The target is a tail terminator protein from Actinomycetes, possibly a single domain of it. The site was a surface formed mainly by beta strands and their adjoining loops, and the binder was a helical miniprotein of 72 residues. All structures and binding effects described here were computed, and none was measured.

Target sequence: MTFLPDVVEGLARLLDEHGVGTYRPDGVYAASETAITDTVMPEAPDRAIVLTAYPIDESAALTDTVLAVQVRTRAGPDPREVAALDDAVFAALHASGRLTLGTARITLIYRFSAGSLGADANGRQERTSNYRVRANRPHPHLD

Starting binder: SVAEIRRLVLENADKMTPEEAEKVADALFELLGNPAVALAIAQDLIEKMLKNGNITDEEKEQLERAVYRHFQ

Predicted complex (target, then binder):
């Protein structure tokens, strides 16, 4: 059981709860849904939110860590559509704190970078954003 | 454009060694002026190289660590 997968699943469920997208642990999505997935940009549906966690700072002497979660968004060919999706993710995540996501206690989430990727090979517009996540997690060798 | 750079990088994924891919990733961070965009394109390259069998899982992890160091 690892800290990064718990954070990703928790954020996926949080976005689903806020109506930003749909998180299905088995990965099967209808064409009309906005899919929330872990790491892999799906072939379909056209509307997607992909969460990829990566570590930035982890101290063995403390339970407090800072990690990053990349949020990639994709929608149809109109760039305003993916911008609105990205804004909905921002509204749900930015400046959030005091959350428990599985084994992780989140103290603060904030966006630190974002940009457009333009259209993919199928003309679907994409954006990418990165969030820092300050969290506490149990470590076997800490109090 | 970013979309054109992304397409060119991905079209050449099967022609790169891991060492060449790391240099391409570093160049993306230097030239694009947006680390969020550079990260996303570098990850797409690494994933395509893995899918194509050009790199092992271990080489993927090494490339990912090199890319993430831009955020340390």
């Amino acid at each position: 059981m690892t800290f990064l997968p718990d954070v990703v699943e928790g954020l996926a469920r949080l976005l689903d709860e806020h109506g930003v997208g749909t998180y299905r642990p088995d990965g099967v999505y209808a064409a009309s849904e906005t899919a929330i997935t872990d790491t892999v940009m799906p072939e379909a549906p056209d509307r997607a939110i992909v969460l990829t966690a990566y570590p930035i700072d982890e101290s063995a002497a403390l339970t407090d860590t800072v990690l990053a979660v990349q949020v990639r968004t994709r929608a149809g060919p109109d760039p305003r559509e993916v911008a609105a999706l990205d804004d909905a993710v921002f509204a749900a995540l930015h400046a959030s704190g005091r959350l428990t996501l599985g084994t992780a206690r989140i103290t603060l989430i904030y966006r630190f970078s974002a940009g457009s990727l333009g259209a993919d090979a199928n003309g679907r517009q994409e954006r990418t954003s990165n969030y820092r996540v300050r969290a506490n997690r149990p470590h076997p060798h800490l109090d | 454009s970013v979309a054109e750079i992304r397409r060119l990088v991905l079209e050449n994924a099967d022609k790169m060694t891991p060492e060449e891919a790391e240099k391409v990733a570093d160049a993306l961070f230097e030239l694009l002026g947006n680390p969020a965009v550079a990260l996303a394109i570098a990850q797409d390259l690494i994933e395509k190289m893995l899918k194509n069998g050009n790199i092992t899982d271990e080489e993927k992890e090494q490339l990912e660590r090199a890319v993430y160091r831009h955020f340390q």

The target's strands presented Y54, Q70, R72, the stretch from F112 to A119, and E126, T128, N130 and R132. The binder faced them with helices 1, 3 and 4. Changes always refer to the binder, and each variant was made from and compared with the baseline, the best design up to that point.

R6->E reversed a charge on helix 1, where the arginine formed a salt bridge with target E126 and lay close to target R72. The variant ranked far worse, and no reliable complex was modelled. A glutamate would face another acid at E126, so attraction probably gave way to repulsion.

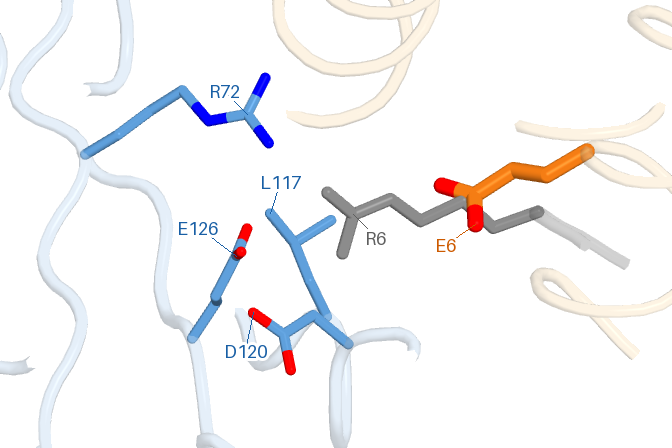
R6->E laid onto the baseline pose near target R72, L117 and E126, with the old side chain gray, the new one orange and target residues blue. The close-ups each come from a single predicted structure, whose polar contacts are dashed; the text goes by what most predictions agree on, which may be fewer bonds.

L39->A/A40->K altered neighbors on helix 3: L39 rested on target Y54, and A40 on target L117 and T128. Predicted binding was much worse, with no dependable pose. Lost nonpolar contact at 39 or a long, charged chain crowded in at 40 could each have been responsible.

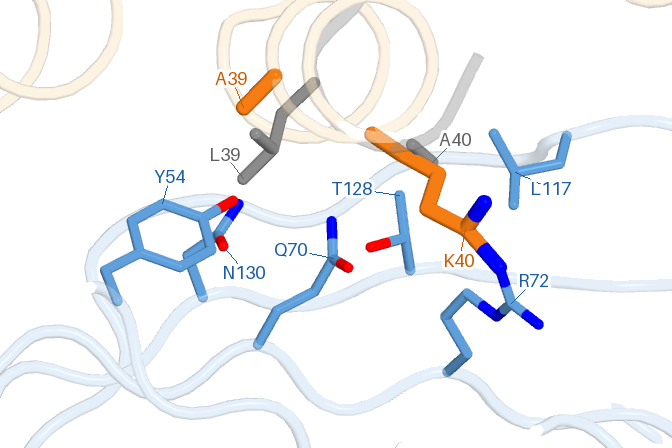
L39->A/A40->K with target Y54, Q70, R72, L117 and T128.

R6->W/F71->L replaced the partner of target E126 and a helix 4 ring that lay against target Y54 and F112. This was a far poorer predicted binder, and its placement was uncertain. Tryptophan, like glutamate, cannot form the salt bridge, although the leucine may also have contributed.

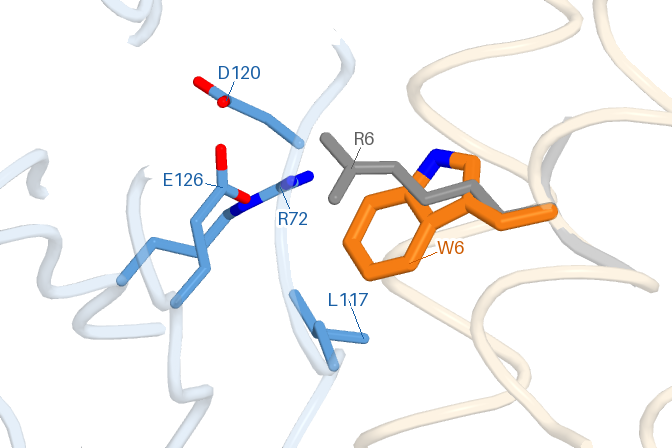
R6->W laid onto the baseline pose beside target R72, L117 and E126.

Y68->F removed the hydroxyl from a helix 4 residue in contact with target Y54. The ranking was essentially unchanged, and the baseline was retained. Phenylalanine made the same contact, suggesting that the hydroxyl added little.

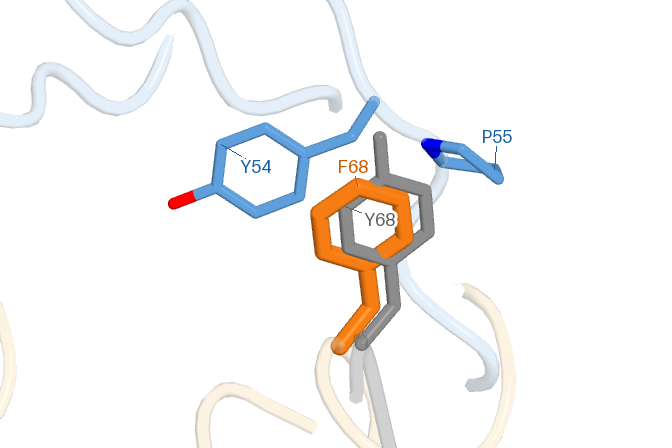
Y68->F beside target Y54 and P55.

V37->M/A40->M lengthened helix 3 side chains that sat against target G115 and L117, and L117 and T128, respectively. The pair was computed to be strongly unfavorable and gave no credible pose. The helix probably lay too close to the strands to accommodate one or both methionines.

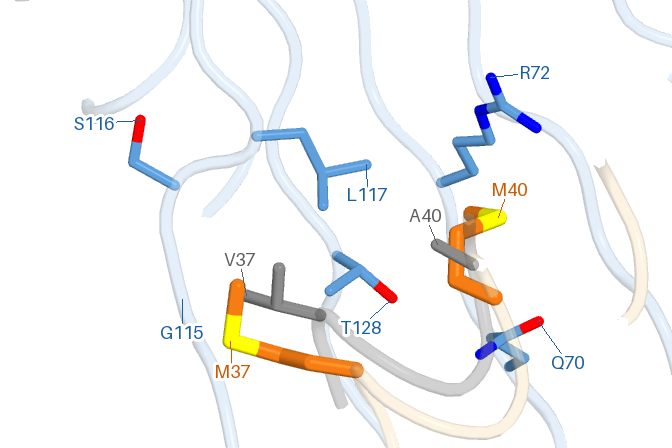
V37->M/A40->M with target R72, G115, L117 and T128.

D44->N neutralized the helix 3 aspartate that formed a salt bridge with target R72. The modelled interaction got weaker. Asparagine only grazed R72, and binder R6 no longer lay near that arginine. Because the two side chains are similar in size, the missing charge was the likely cause.

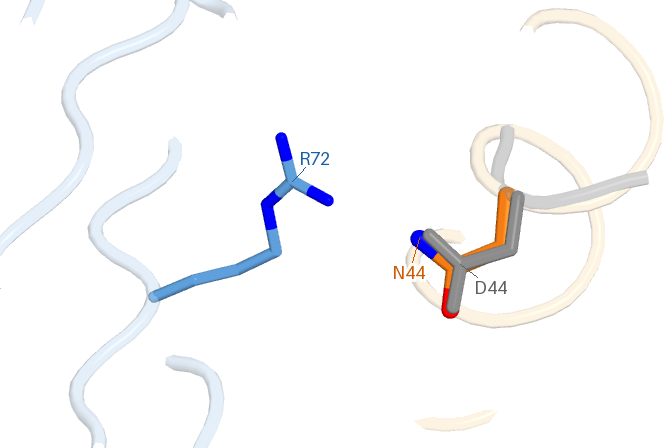
D44->N next to target R72.

E20->Q/D57->E changed residues on helices 2 and 4, neither in steady contact with the target. The variant ranked better and became the baseline. The new residues also stayed clear of the target, so the contacts did not explain the gain.

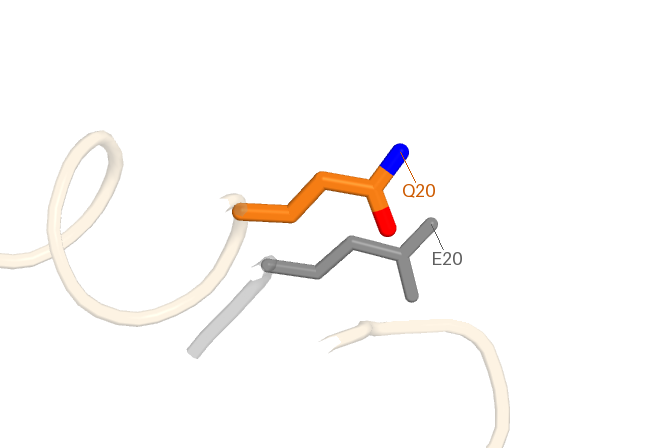
E20->Q, with no target residue close enough to be drawn.

V2->F/D44->W put aromatic rings in place of a helix 1 valine touching target L117 and the aspartate paired with target R72. The variant was predicted to bind far worse. F2 only brushed target S116, W44 lay against R72 and L117, and binder Q72 gained a hydrogen bond to the backbone of target I56. These contacts apparently did not make up for the lost salt bridge and valine packing.

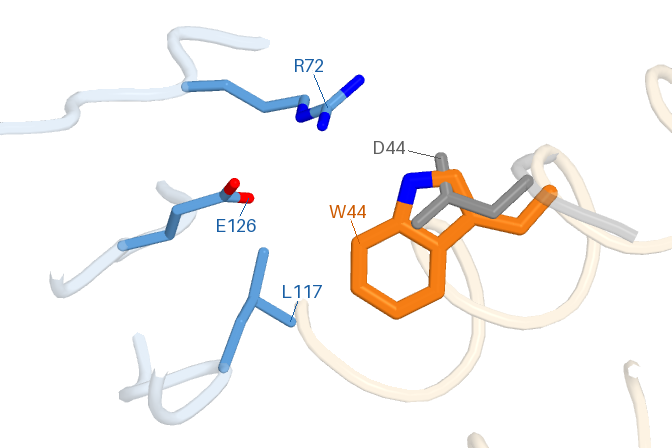
D44->W with target R72, L117 and E126.

A25->I/L31->F enlarged helix 2 residues that had no lasting contact with the target. Predicted binding stayed about the same, and the pair was not kept. Both positions remained off the interface. Binder N34 and the backbone of A36 gained hydrogen bonds to target S113, and binder L39 reached target Q70, without evident benefit.

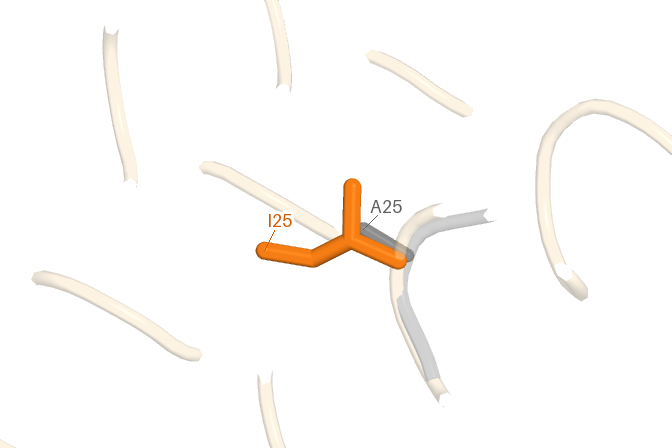
A25->I, with no target residue within drawing range.

L39->F/E47->R changed the leucine on target Y54 and a helix 3 glutamate with no steady partner. The result was a better predicted binder, and both changes were carried forward. F39 covered target Y54 and Q70. R47 formed a hydrogen bond to the backbone of target T39, despite approaching the like charge of target R72, and binder Q43 gained a hydrogen bond to R72. The broader ring and the new polar contacts were both plausible contributors, but their effects could not be separated.

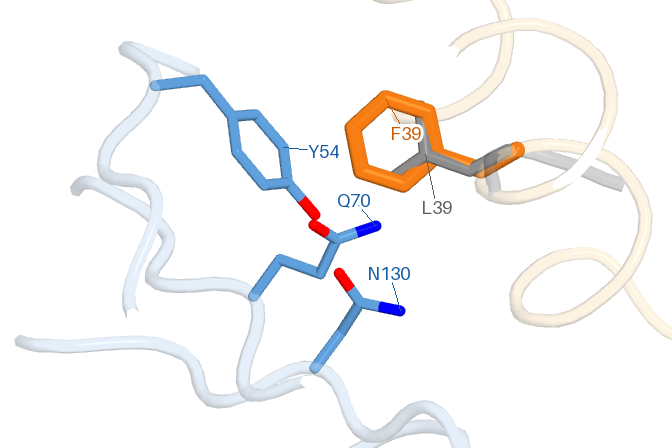
L39->F with target Y54, Q70 and N130.

V37->I/D44->K enlarged the valine on target G115 and L117 and reversed the charge facing target R72. The modelled interaction became much weaker. I37 touched only G115, and K44 had no stable partner. Binder R6 traded its salt bridge with target E126 for a hydrogen bond to the L117 backbone, and the backbone of binder A40 lost a hydrogen bond to R72. Repulsion between lysine and R72 may have displaced the binder, though the isoleucine could share the blame.

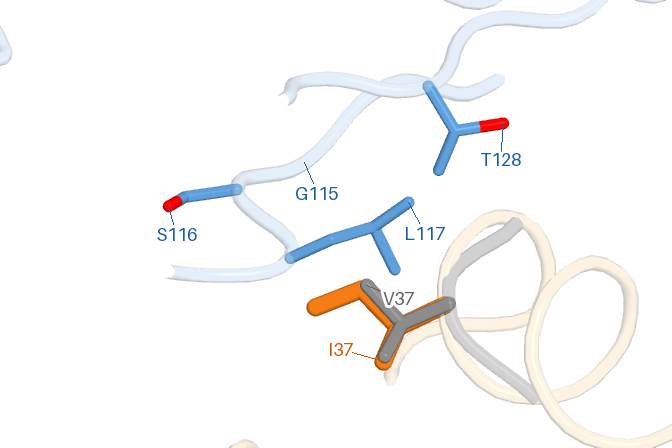
V37->I with target G115, S116, L117 and T128.

A40->E replaced the alanine that sat on target L117 and T128 and bonded through its backbone to target R72. It ranked far worse, with no trustworthy pose. Together with the lysine and methionine variants, this single change suggested that position 40 had little room for a long side chain.

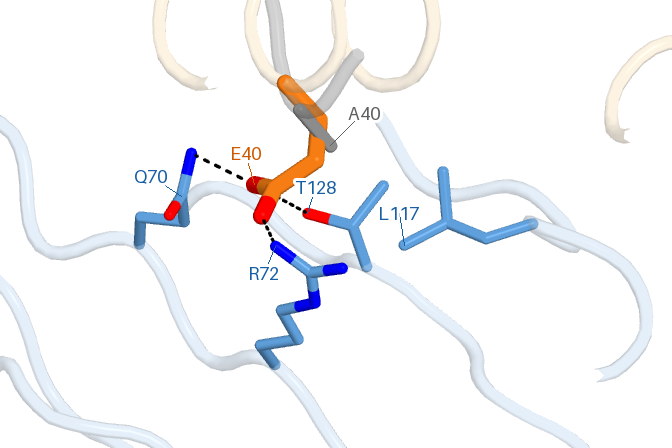
A40->E among target Q70, R72, L117 and T128.

F71->Q exchanged the ring against target Y54 and F112 for an amide. The change was computed to be favorable and entered the baseline. Q71 still packed against Y54 and now also formed a hydrogen bond to it, while the backbones of binder Q71 and Q72 bonded to target R132. This polar anchoring of the binder's C-terminus seemed to outweigh the loss of the F112 contact and of the hydrogen bonds from binder Q43 to target R72 and binder R47 to target T39.

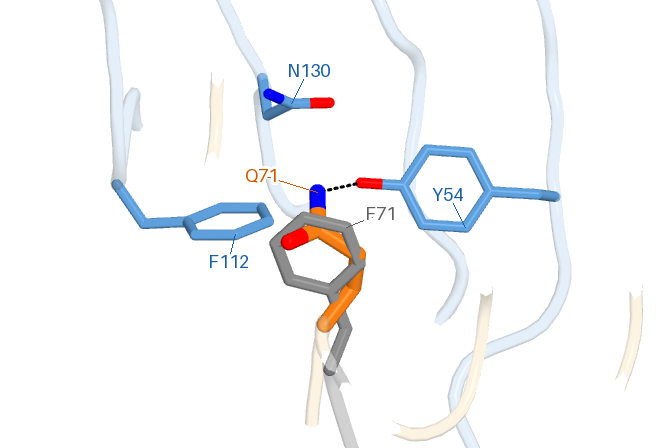
F71->Q with target Y54, F112 and N130.

A3->S/F39->N introduced polar groups at a helix 1 alanine that skimmed target L117, G118 and A119, and at the ring covering target Y54 and Q70. Binding was predicted to be far worse. S3 formed a hydrogen bond to the A119 backbone and N39 to Q70, but neither position 39 nor binder Q71 still packed on Y54, and binder Q72 lost its bond to target R132. The new hydrogen bonds were probably a poor exchange for covering the tyrosine.

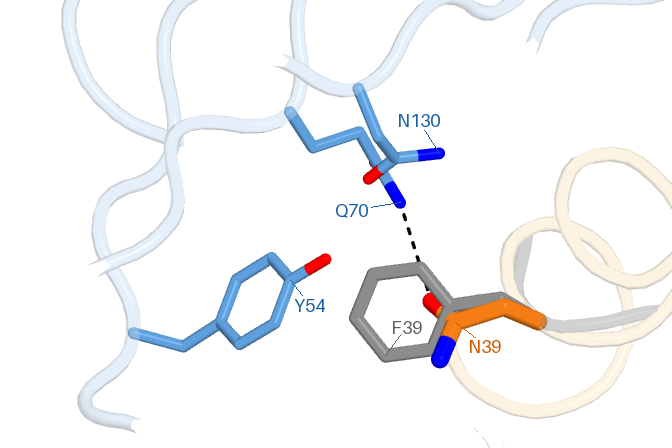
F39->N with target Y54, Q70 and N130.

N54->Q/Q71->F changed a binder loop residue away from the interface and the glutamine bonded to target Y54 and R132. This variant ranked worse. Binder Q54 made no steady contact. F71 lay against target Y54, F112 and N130, but the hydrogen bonds to Y54 and R132 disappeared, supporting the inference that they mattered more here than aromatic packing.

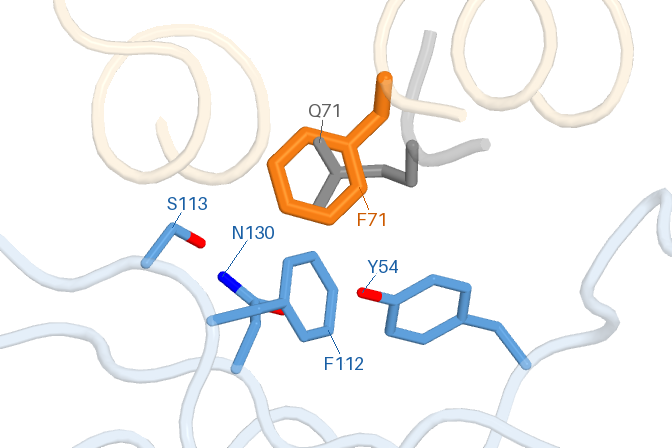
Q71->F with target Y54, F112 and N130.

A40->E was tried on the updated baseline, where the alanine still rested on target L117 and T128. It was again strongly unfavorable in the computation, and no convincing complex emerged. The added anchoring at the C-terminus evidently could not offset a large, charged group in this close contact.

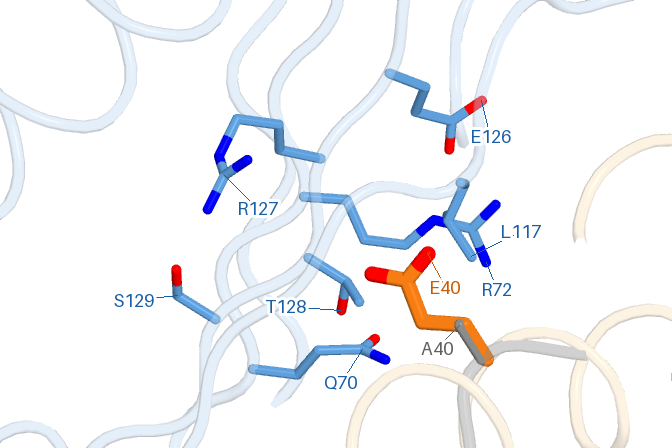
A40->E laid onto the baseline pose among target Q70, R72, L117, E126 and T128.

F39->V/Y68->I replaced the rings that lay on target Y54 and Q70, and on Y54 and P55, with branched aliphatic side chains. The variant was a much poorer predicted binder. V39 scarcely reached Q70, and I68 retained only Y54. Binder Q43 gained a hydrogen bond to Y54, but Q71 lost its contacts with that tyrosine and binder Q72 its bond to target R132. The smaller side chains may have left too little support for the end of helix 4.

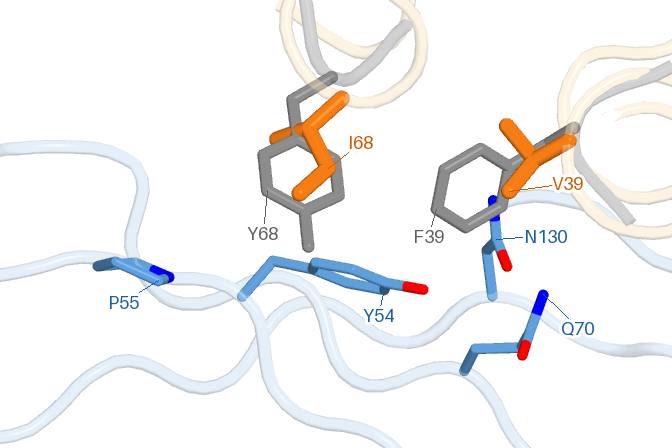
F39->V/Y68->I with target Y54, P55, Q70 and N130.

The best design overall carried E20->Q/L39->F/E47->R/D57->E/F71->Q. It ranked far better than the starting binder, and its interface was predicted with confidence.

Final binder: SVAEIRRLVLENADKMTPEQAEKVADALFELLGNPAVAFAIAQDLIRKMLKNGNITEEEKEQLERAVYRHQQ

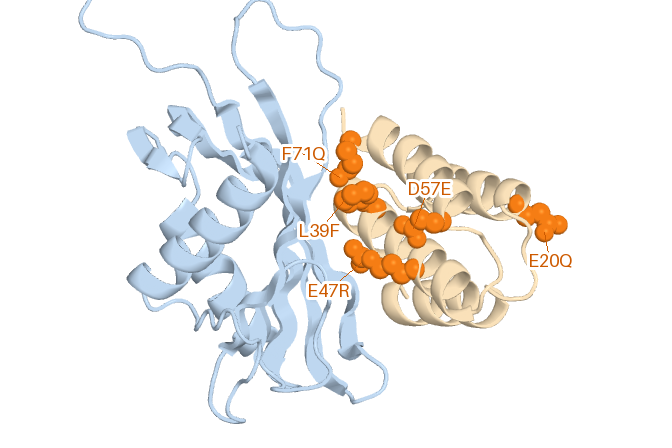
The final complex, with the target pale blue, the binder pale orange and side chains that differ from the start as orange spheres.

For this target, the predictions favor a binder that surrounds target Y54 with a large nonpolar side chain at 39, an aromatic ring at 68 (tyrosine or phenylalanine) and a glutamine at 71, which adds a hydrogen bond and appears to help the binder's terminal backbone engage target R132. They favor compact residues along the target stretch from S113 to L117, with alanine at 40 and, less certainly, valine at 2 and 37. They also favor complementary charges: aspartate at 44 for target R72 and arginine at 6 for target E126. On the same predictions, a design should avoid long side chains at 40 and the loss of either salt bridge, and probably small or polar residues at 39, although those were tested only alongside other changes.